# Varying a minibinder against an Enterococcus DUF4828 protein

The target is a DUF4828 domain-containing protein from Enterococcus.

Target sequence, possibly a single domain: MKKKQEKSFDPSQYQGVWSFIDDNQQNEQLRVSPTFDFSINDHSLGTTLIELNEQQLIVRDHYGYYLTLSYEKMTFYDESTDSTYQIKKIGH

Starting binder: GPVKVELEVFVPKPRLPYDVYHAADPEMVKAGVPEDVAIAVVHGLKEALKSGKPVEVDHEGNRALVEVERKNGDVLVRLRLFVKKLVPQ

A model of the two together, with the target as the first chain:
């Protein structure tokens, strides 16, 4: 019986700095820390990790809003604005 | 009876709603507003920022009127709270 080697998932795919264009057409940066805390505009959002897999990272902020970084779609959903942004990684 | 708290929070050129939340939340905490009430007010502030209209908040009998004014890219937040009991500072 042949054994097929499974791809391993590396959670660091989410960590680092991502850029997106906000609802006001301004370039913003989302920072994802080694502990998966989200920061925007140099402010930590006080996030708790909810889901972490190859397709997406979901966290919940201090106010109870869910934030989703989809690696599959390369999008960032921010419940506090009800918006989904296209993102690209720009740093580590 | 409830305790009235009135706050005005000026937020110069906010980029995202989080900039407004991060400015207003500490002022409520400093005034003795309980954390759960302050969070409910932040939810009302999200709605006021979206609509441009005043928002009434009721959290377990604690009440707030949340108003925002935008001028030249700046935001002024006006909060009028009626809180059952303040948290000692």
């Amino acid at each position: 019986m042949k054994k097929k080697q499974e791809k391993s998932f590396d959670p660091s795919q989410y960590q680092g700095v991502w850029s997106f264009i906000d609802d006001n057409q301004q370039n913003e940066q989302l920072r994802v820390s080694p502990t998966f805390d989200f920061s925007i505009n140099d402010h930590s959002l006080g996030t708790t990790l909810i889901e972490l897999n190859e397709q997406q990272l979901i966290v919940r902020d201090h106010y109870g809003y869910y934030l989703t970084l989809s690696y599959e779609k390369m999008t960032f959903y921010d419940e506090s604005t009800d918006s989904t942004y296209q993102i690209k990684k720009i740093g580590h | 009876g409830p305790v009235k708290v009135e706050l005005e929070v000026f937020v110069p050129k906010p980029r995202l709603p989080y900039d407004v939340y991060h400015a207003a939340d500490p002022e409520m905490v400093k005034a003795g507003v309980p954390e759960d009430v302050a969070i409910a007010v932040v939810h009302g502030l999200k709605e006021a920022l979206k609509s441009g209209k005043p928002v009434e908040v009721d959290h377990e009998g604690n009440r707030a009127l949340v108003e925002v004014e935008r001028k030249n890219g700046d935001v002024l937040v006006r909060l009028r709270l009626f809180v059952k009991k303040l948290v000692p500072q």

All structures and outcomes here come from computation, so every statement about binding is a prediction and not a measurement.

## 1. R15W/P17R

The starting design was the first parent, meaning the best design so far. Its loop residue Arg15 formed a salt bridge with target Glu28 and hydrogen bonds with Gln26 and the Asn27 backbone, while Pro17 on helix 1 rested against target Thr81.

The variant ranked lower and could not be placed reliably. Losing the charge pair or proline's rigidity may have been responsible.

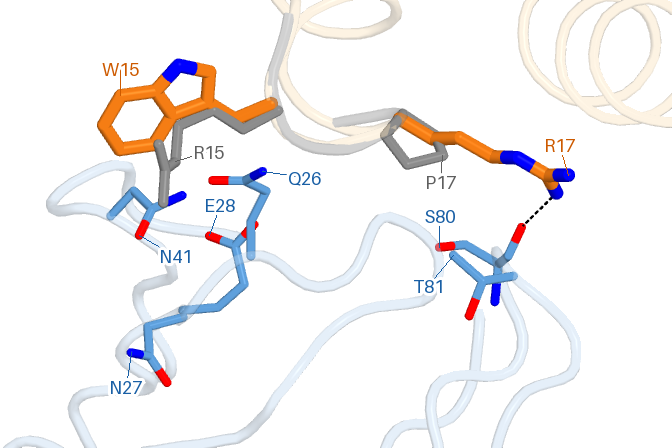
R15W/P17R near target Gln26, Glu28 and Thr81, with old side chains gray, new ones orange and target residues blue. These views use one predicted model apiece and draw its polar contacts as dashes; the discussion ignores those that don't recur across predictions.

## 2. E35R/K46L

On binder helix 2, Glu35 touched target His62. Lys46 lay against target Tyr65 and Ser80, hydrogen-bonded to the Glu79 backbone and paired with Asp82.

Predicted binding was about the same, and the parent stayed. Arg35 only grazed the target, while Leu46 kept the Tyr65 and Ser80 contacts, suggesting that this packing may matter more than lysine's charge.

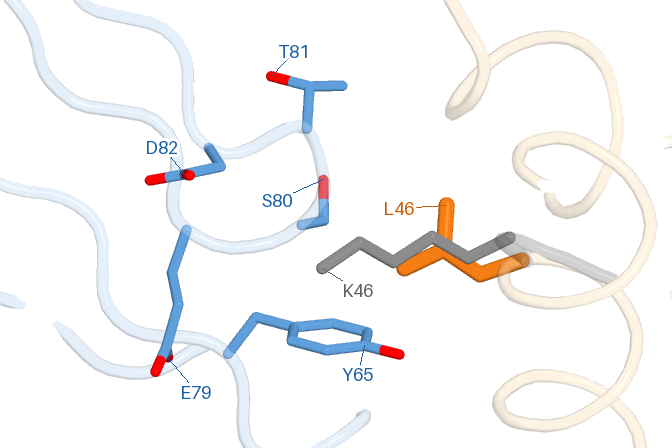
K46L beside target Tyr65, Ser80 and Asp82.

## 3. L16M/D19E

Binder Leu16, in the loop, touched target Asp22, Glu28 and Ile40. Asp19 on helix 1 had no lasting contact.

Computed binding went up sharply, making this the new parent. Met16 also reached target Phe20, while Glu19 stayed unengaged. Binder Tyr18 traded its hydrogen bond with target Asp61 for one to the Ile40 backbone, and binder Tyr21 gained one to the target's Ser80 backbone. Helix 1 may have seated better, though neither change was tested alone.

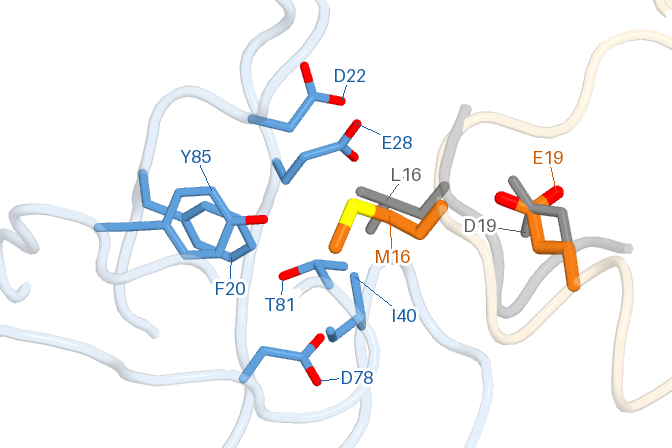
L16M/D19E with target Phe20, Asp22, Glu28 and Ile40.

## 4. Y21F/H43K/K46R

Binder Tyr21 touched target Tyr63 and bonded to the Ser80 backbone. On helix 2, binder His43 bonded to the target's Tyr63 backbone and touched Tyr65, while Lys46 paired with target Asp82.

Predicted binding was weaker. Phe21 lacked the hydroxyl for its hydrogen bond, Lys43 made only glancing contact, and Arg46 exchanged the salt bridge for a bond to the target's Ser80 backbone. Any of these could have contributed.

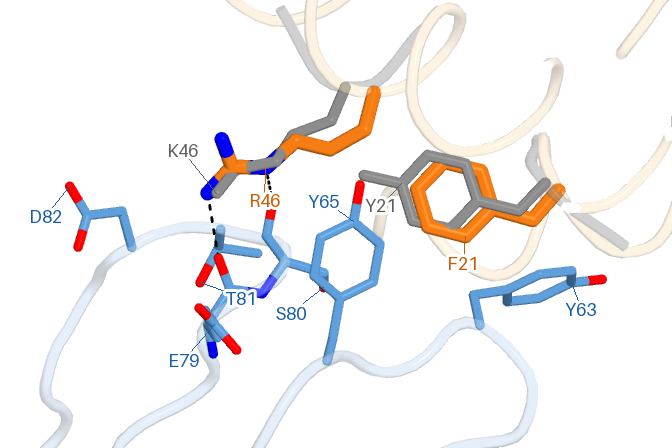
K46R and Y21F near target Tyr63, Tyr65, Ser80 and Asp82.

## 5. M16K/V42M

Binder Met16 lay against target Phe20, Asp22, Glu28 and Ile40, and Val42 on helix 2 met target Tyr63.

This variant ranked far lower, with no dependable binding arrangement. A charge may be unwelcome beside the target's hydrophobic Phe20 and Ile40, or methionine may have crowded Tyr63.

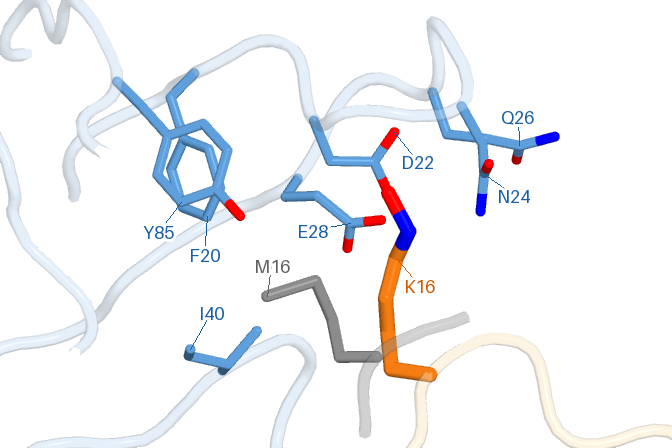
M16K among target Phe20, Asp22, Glu28 and Ile40.

## 6. R15Q/Y18D/Y21F

Binder Arg15 paired with target Glu28, Tyr18 touched target Ile40, His43 and Leu45, and Tyr21 bonded to the target's Ser80 backbone.

Computed binding fell steeply. Gln15 touched Glu28 without a salt bridge, Asp18 kept only Leu45, and Phe21 lost its hydrogen bond. Removing a positive charge and adding a negative one probably suited this acidic surface poorly.

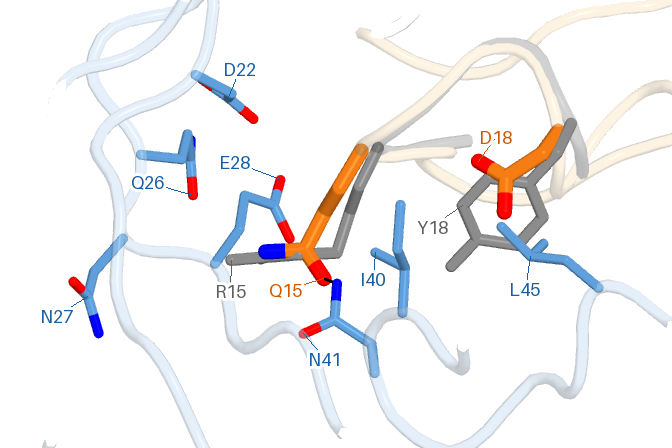
R15Q and Y18D near target Gln26, Glu28, Ile40 and Leu45.

## 7. P17K/D25N/K46E

Binder Pro17 touched target Thr81, Asp25 on helix 1 hydrogen-bonded to target Tyr63, and Lys46 paired with target Asp82.

Together these changes were expected to hurt badly, and the binder's position became uncertain. Repulsion between Glu46 and target Asp82 is one plausible cause.

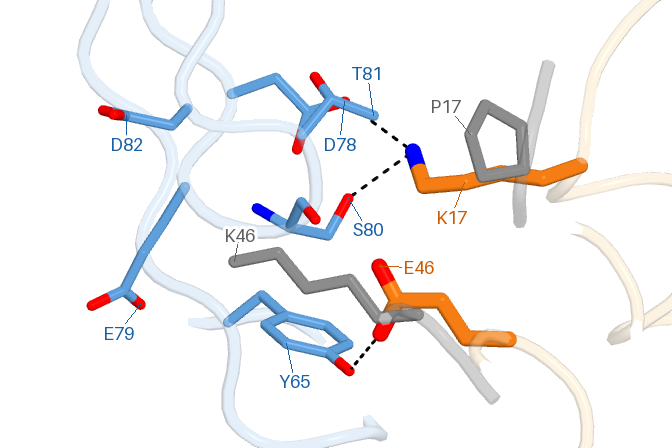
K46E and P17K near target Glu79, Thr81 and Asp82.

## 8. H22R/V41I

Binder His22 on helix 1 sat against target Leu45 and Tyr63. Val41 on helix 2 made no persistent contact.

The variant ranked below its parent. Arg22 hydrogen-bonded to target His43 instead, and Ile41 remained out of contact. Binder Tyr18 gained bonds to target Asp78 and Ser80, but both it and Tyr21 lost their bonds to the target backbone. These mixed effects do not clearly explain the decline.

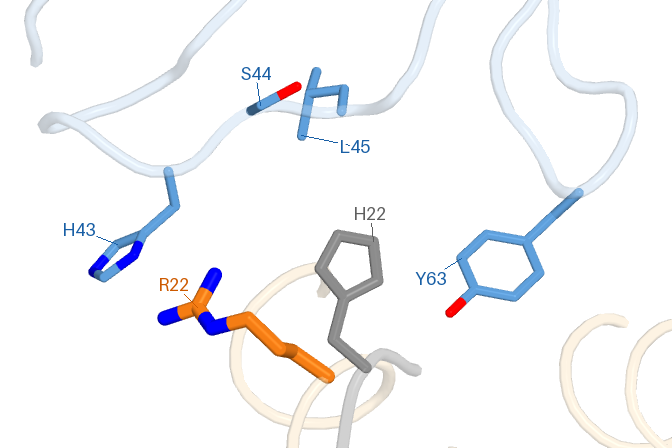
H22R with target His43, Leu45 and Tyr63.

## 9. R15L/K46Q

Binder Arg15 and Lys46 formed salt bridges with target Glu28 and Asp82, respectively.

Predicted binding was much weaker. Leu15 merely brushed the target, while Gln46 still lay against Tyr65 and Ser80. Since an uncharged residue at 46 had been tolerated in variant 2, losing Arg15 was the likelier cause.

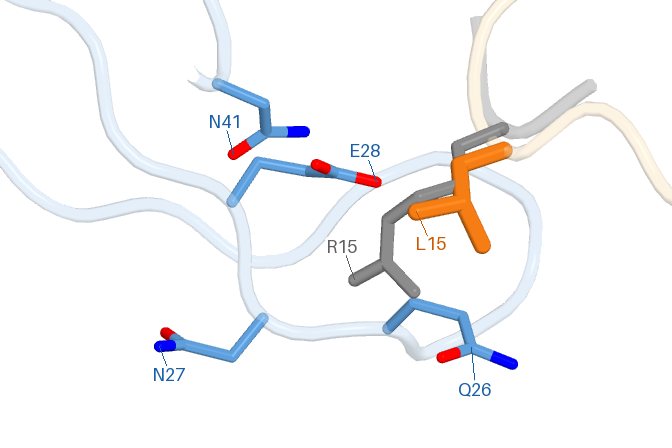
R15L beside target Gln26, Asn27 and Glu28.

## 10. Y18R/H22R/D36E

Binder Tyr18 touched target Ile40, His43 and Leu45, and His22 touched target Leu45 and Tyr63. Asp36 on helix 2 had no stable contact.

The variant ranked higher and became the parent. Arg18 kept the Leu45 contact, formed salt bridges with target Asp61 and Asp78, and hydrogen-bonded to Ser80. Arg22 lay against target His43, and Glu36 stayed unengaged. Because H22R had also appeared in a lower-ranked variant, Arg18's fit to the acidic pair is the most plausible explanation, though it was not isolated.

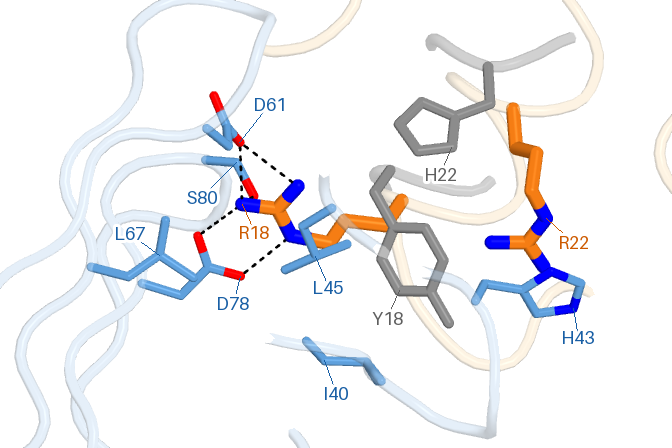
Y18R and H22R with target His43, Leu45, Asp61, Asp78 and Ser80.

## 11. D25P/V42F/K46Y

Binder Asp25 and Val42 both contacted target Tyr63, while Lys46 reached from target Tyr65 to Asp82.

Computed binding dropped a long way, and no convincing complex emerged. Proline may have disrupted helix 1, and the new aromatic rings may have crowded the target's tyrosines.

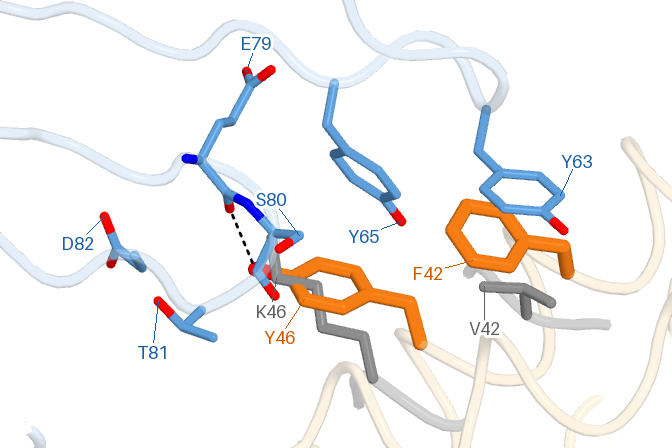
K46Y and V42F near target Tyr63, Tyr65 and Asp82.

## 12. M16L/D25Y

Binder Met16 touched target Phe20, Asp22 and Glu28, and Asp25 hydrogen-bonded to target Tyr63.

Predicted binding was stronger, so both changes were carried forward. The restored Leu16 no longer reached Phe20, but Tyr25 lay against target His62 and Tyr63, and binder Arg22 gained a hydrogen bond to target His43. The added aromatic packing probably helped, and methionine was evidently not essential at 16.

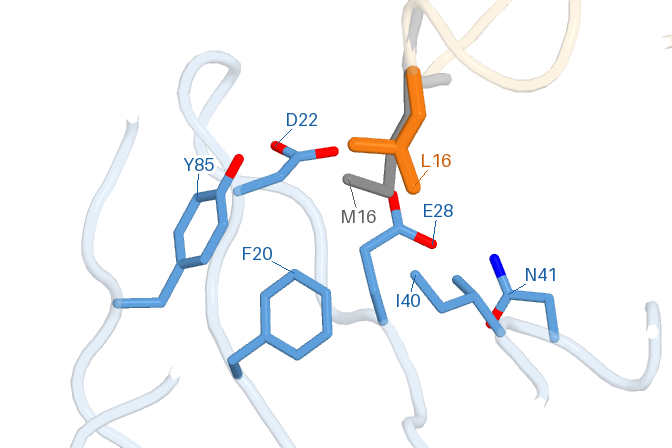
M16L near target Phe20, Asp22 and Glu28.

## 13. R15S/R22Q/K50A

Binder Arg15 paired with target Glu28, Arg22 bonded to target His43, and Lys50 on helix 2 paired with target Asp82.

The variant ranked far lower. Ser15 hardly reached the target, Gln22 touched His43 without a hydrogen bond, and Ala50 lost contact. Stripping positive charge from a binder facing so many acidic residues was probably costly.

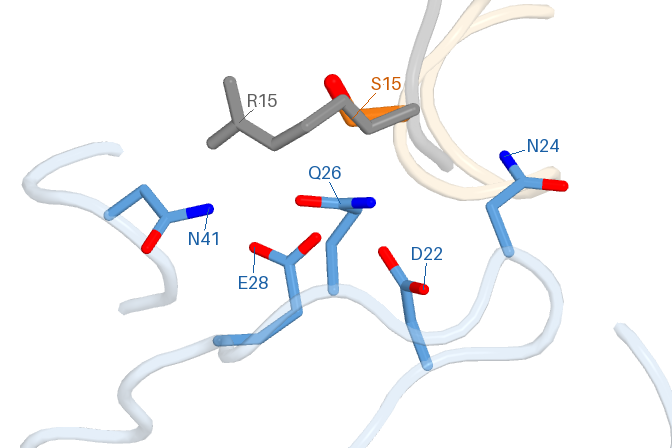
R15S near target Asp22, Asn24 and Glu28.

## 14. L16W/Y21I/K50E

Binder Leu16 touched target Asp22 and Glu28, Tyr21 engaged target Tyr63 and the Ser80 backbone, and Lys50 paired with target Asp82.

This combination was expected to hurt greatly. Trp16 met target Ile40 and Thr81 instead, Ile21 lost the hydrogen bond, and neither Glu50 nor Lys46 paired with Asp82. Both extra bulk and reversed charge may have disturbed the fit.

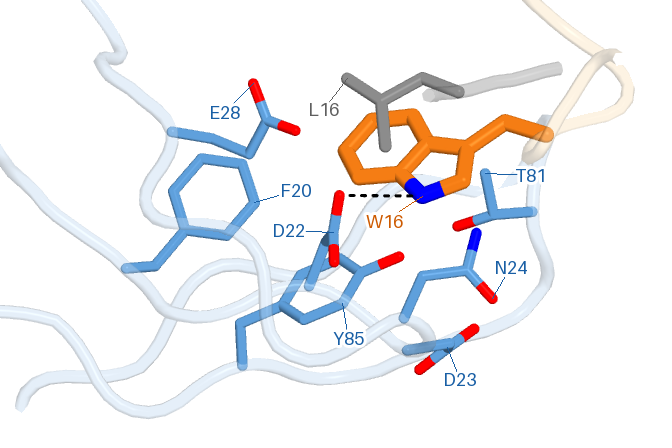
L16W with target Asp22, Glu28 and Thr81.

## 15. R15G/H43K

Binder Arg15 engaged target Gln26 and Glu28, while binder His43 touched target Tyr65 and bonded to the Tyr63 backbone.

Computed binding went down markedly. Gly15 made only a backbone hydrogen bond to target Asn24, and Lys43 kept its bond to Tyr63 but lost Tyr65. The new bond apparently could not make up for the lost salt bridge and ring packing.

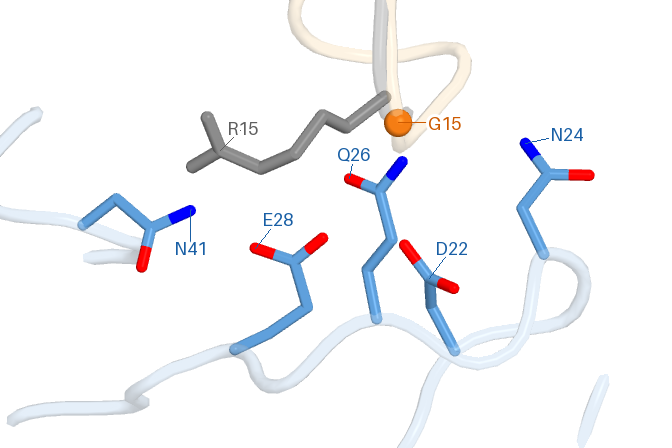
R15G near target Asn24, Gln26 and Glu28.

## 16. R22E/K46R

Binder Arg22 bonded to target His43, and Lys46 paired with target Asp82.

Predicted binding was far weaker. Glu22 hydrogen-bonded to both target His43 and Tyr63, while Arg46 again traded the salt bridge for a bond to the Ser80 backbone. These contacts do not explain so large a drop, though added negative charge near an acidic surface might.

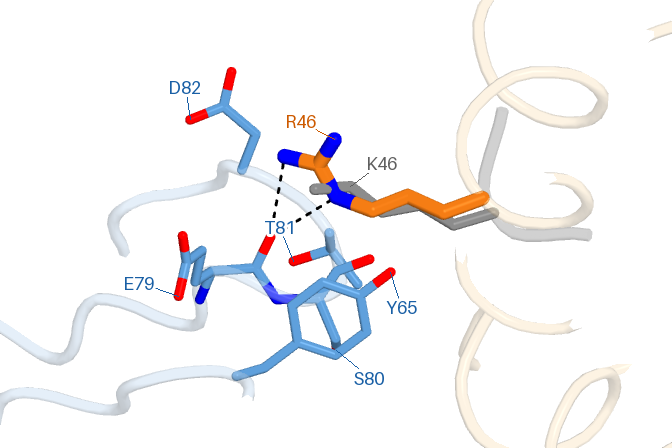
K46R beside target Tyr65, Glu79, Ser80 and Asp82.

## 17. R15T/R22K/V42L

Binder Arg15 paired with target Glu28, Arg22 bonded to target His43, and Val42 touched target Tyr63.

The variant ranked far below the parent. Thr15 made only a backbone bond to target Asn24, and Lys22 lost target His43. Leu42 kept Tyr63 and added a backbone bond to Tyr65, but binder Leu16 lost its contacts. Without Arg15, the loop may have been poorly anchored.

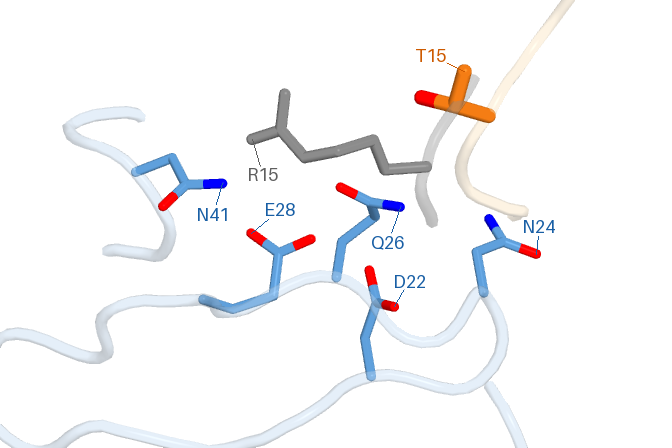
R15T near target Asn24, Gln26 and Glu28.

## What this target wants from a binder

Variant 12 was the best overall, carrying Y18R/D19E/H22R/D25Y/D36E relative to the start. It ranked far higher than the starting design, and its interface was modelled with confidence.

Final binder: GPVKVELEVFVPKPRLPREVYRAAYPEMVKAGVPEEVAIAVVHGLKEALKSGKPVEVDHEGNRALVEVERKNGDVLVRLRLFVKKLVPQ

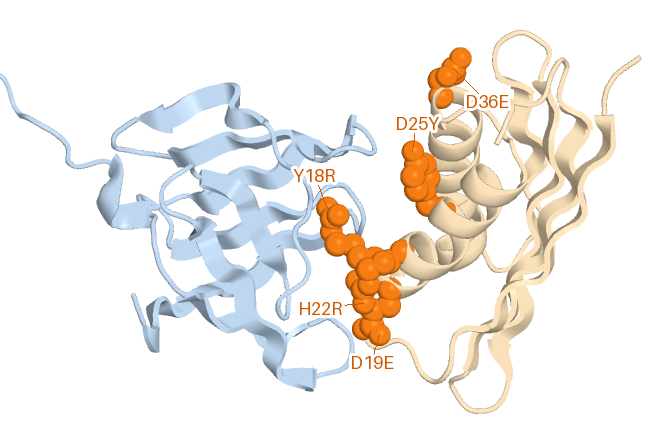
The final complex, with the target pale blue, the binder pale orange and side chains that differ from the start as orange spheres.

The predictions favor positive charges placed against the target's acidic residues: binder Arg15 at Glu28, Arg18 between Asp61 and Asp78, and Lys50 at Asp82. Every variant that replaced Arg15 ranked lower, although each carried other changes. Binder Lys46 also pairs with Asp82, but leucine was tolerated there alongside E35R.

They also favor close packing around target His62, Tyr63 and Tyr65, supplied by binder Tyr21, Tyr25, Ile39, Val42 and His43, with Tyr21 and His43 also hydrogen-bonding to the target backbone. Binder position 16 suits leucine or methionine, Pro17 rests against target Thr81, and Arg22 bonds to target His43, though its own benefit is uncertain.

The changes to avoid, judging from combinations only, are acidic residues at binder positions 18, 22, 46 and 50, lysine or tryptophan at 16, larger side chains at 42, lysine at 43 and loss of the Tyr21 hydroxyl.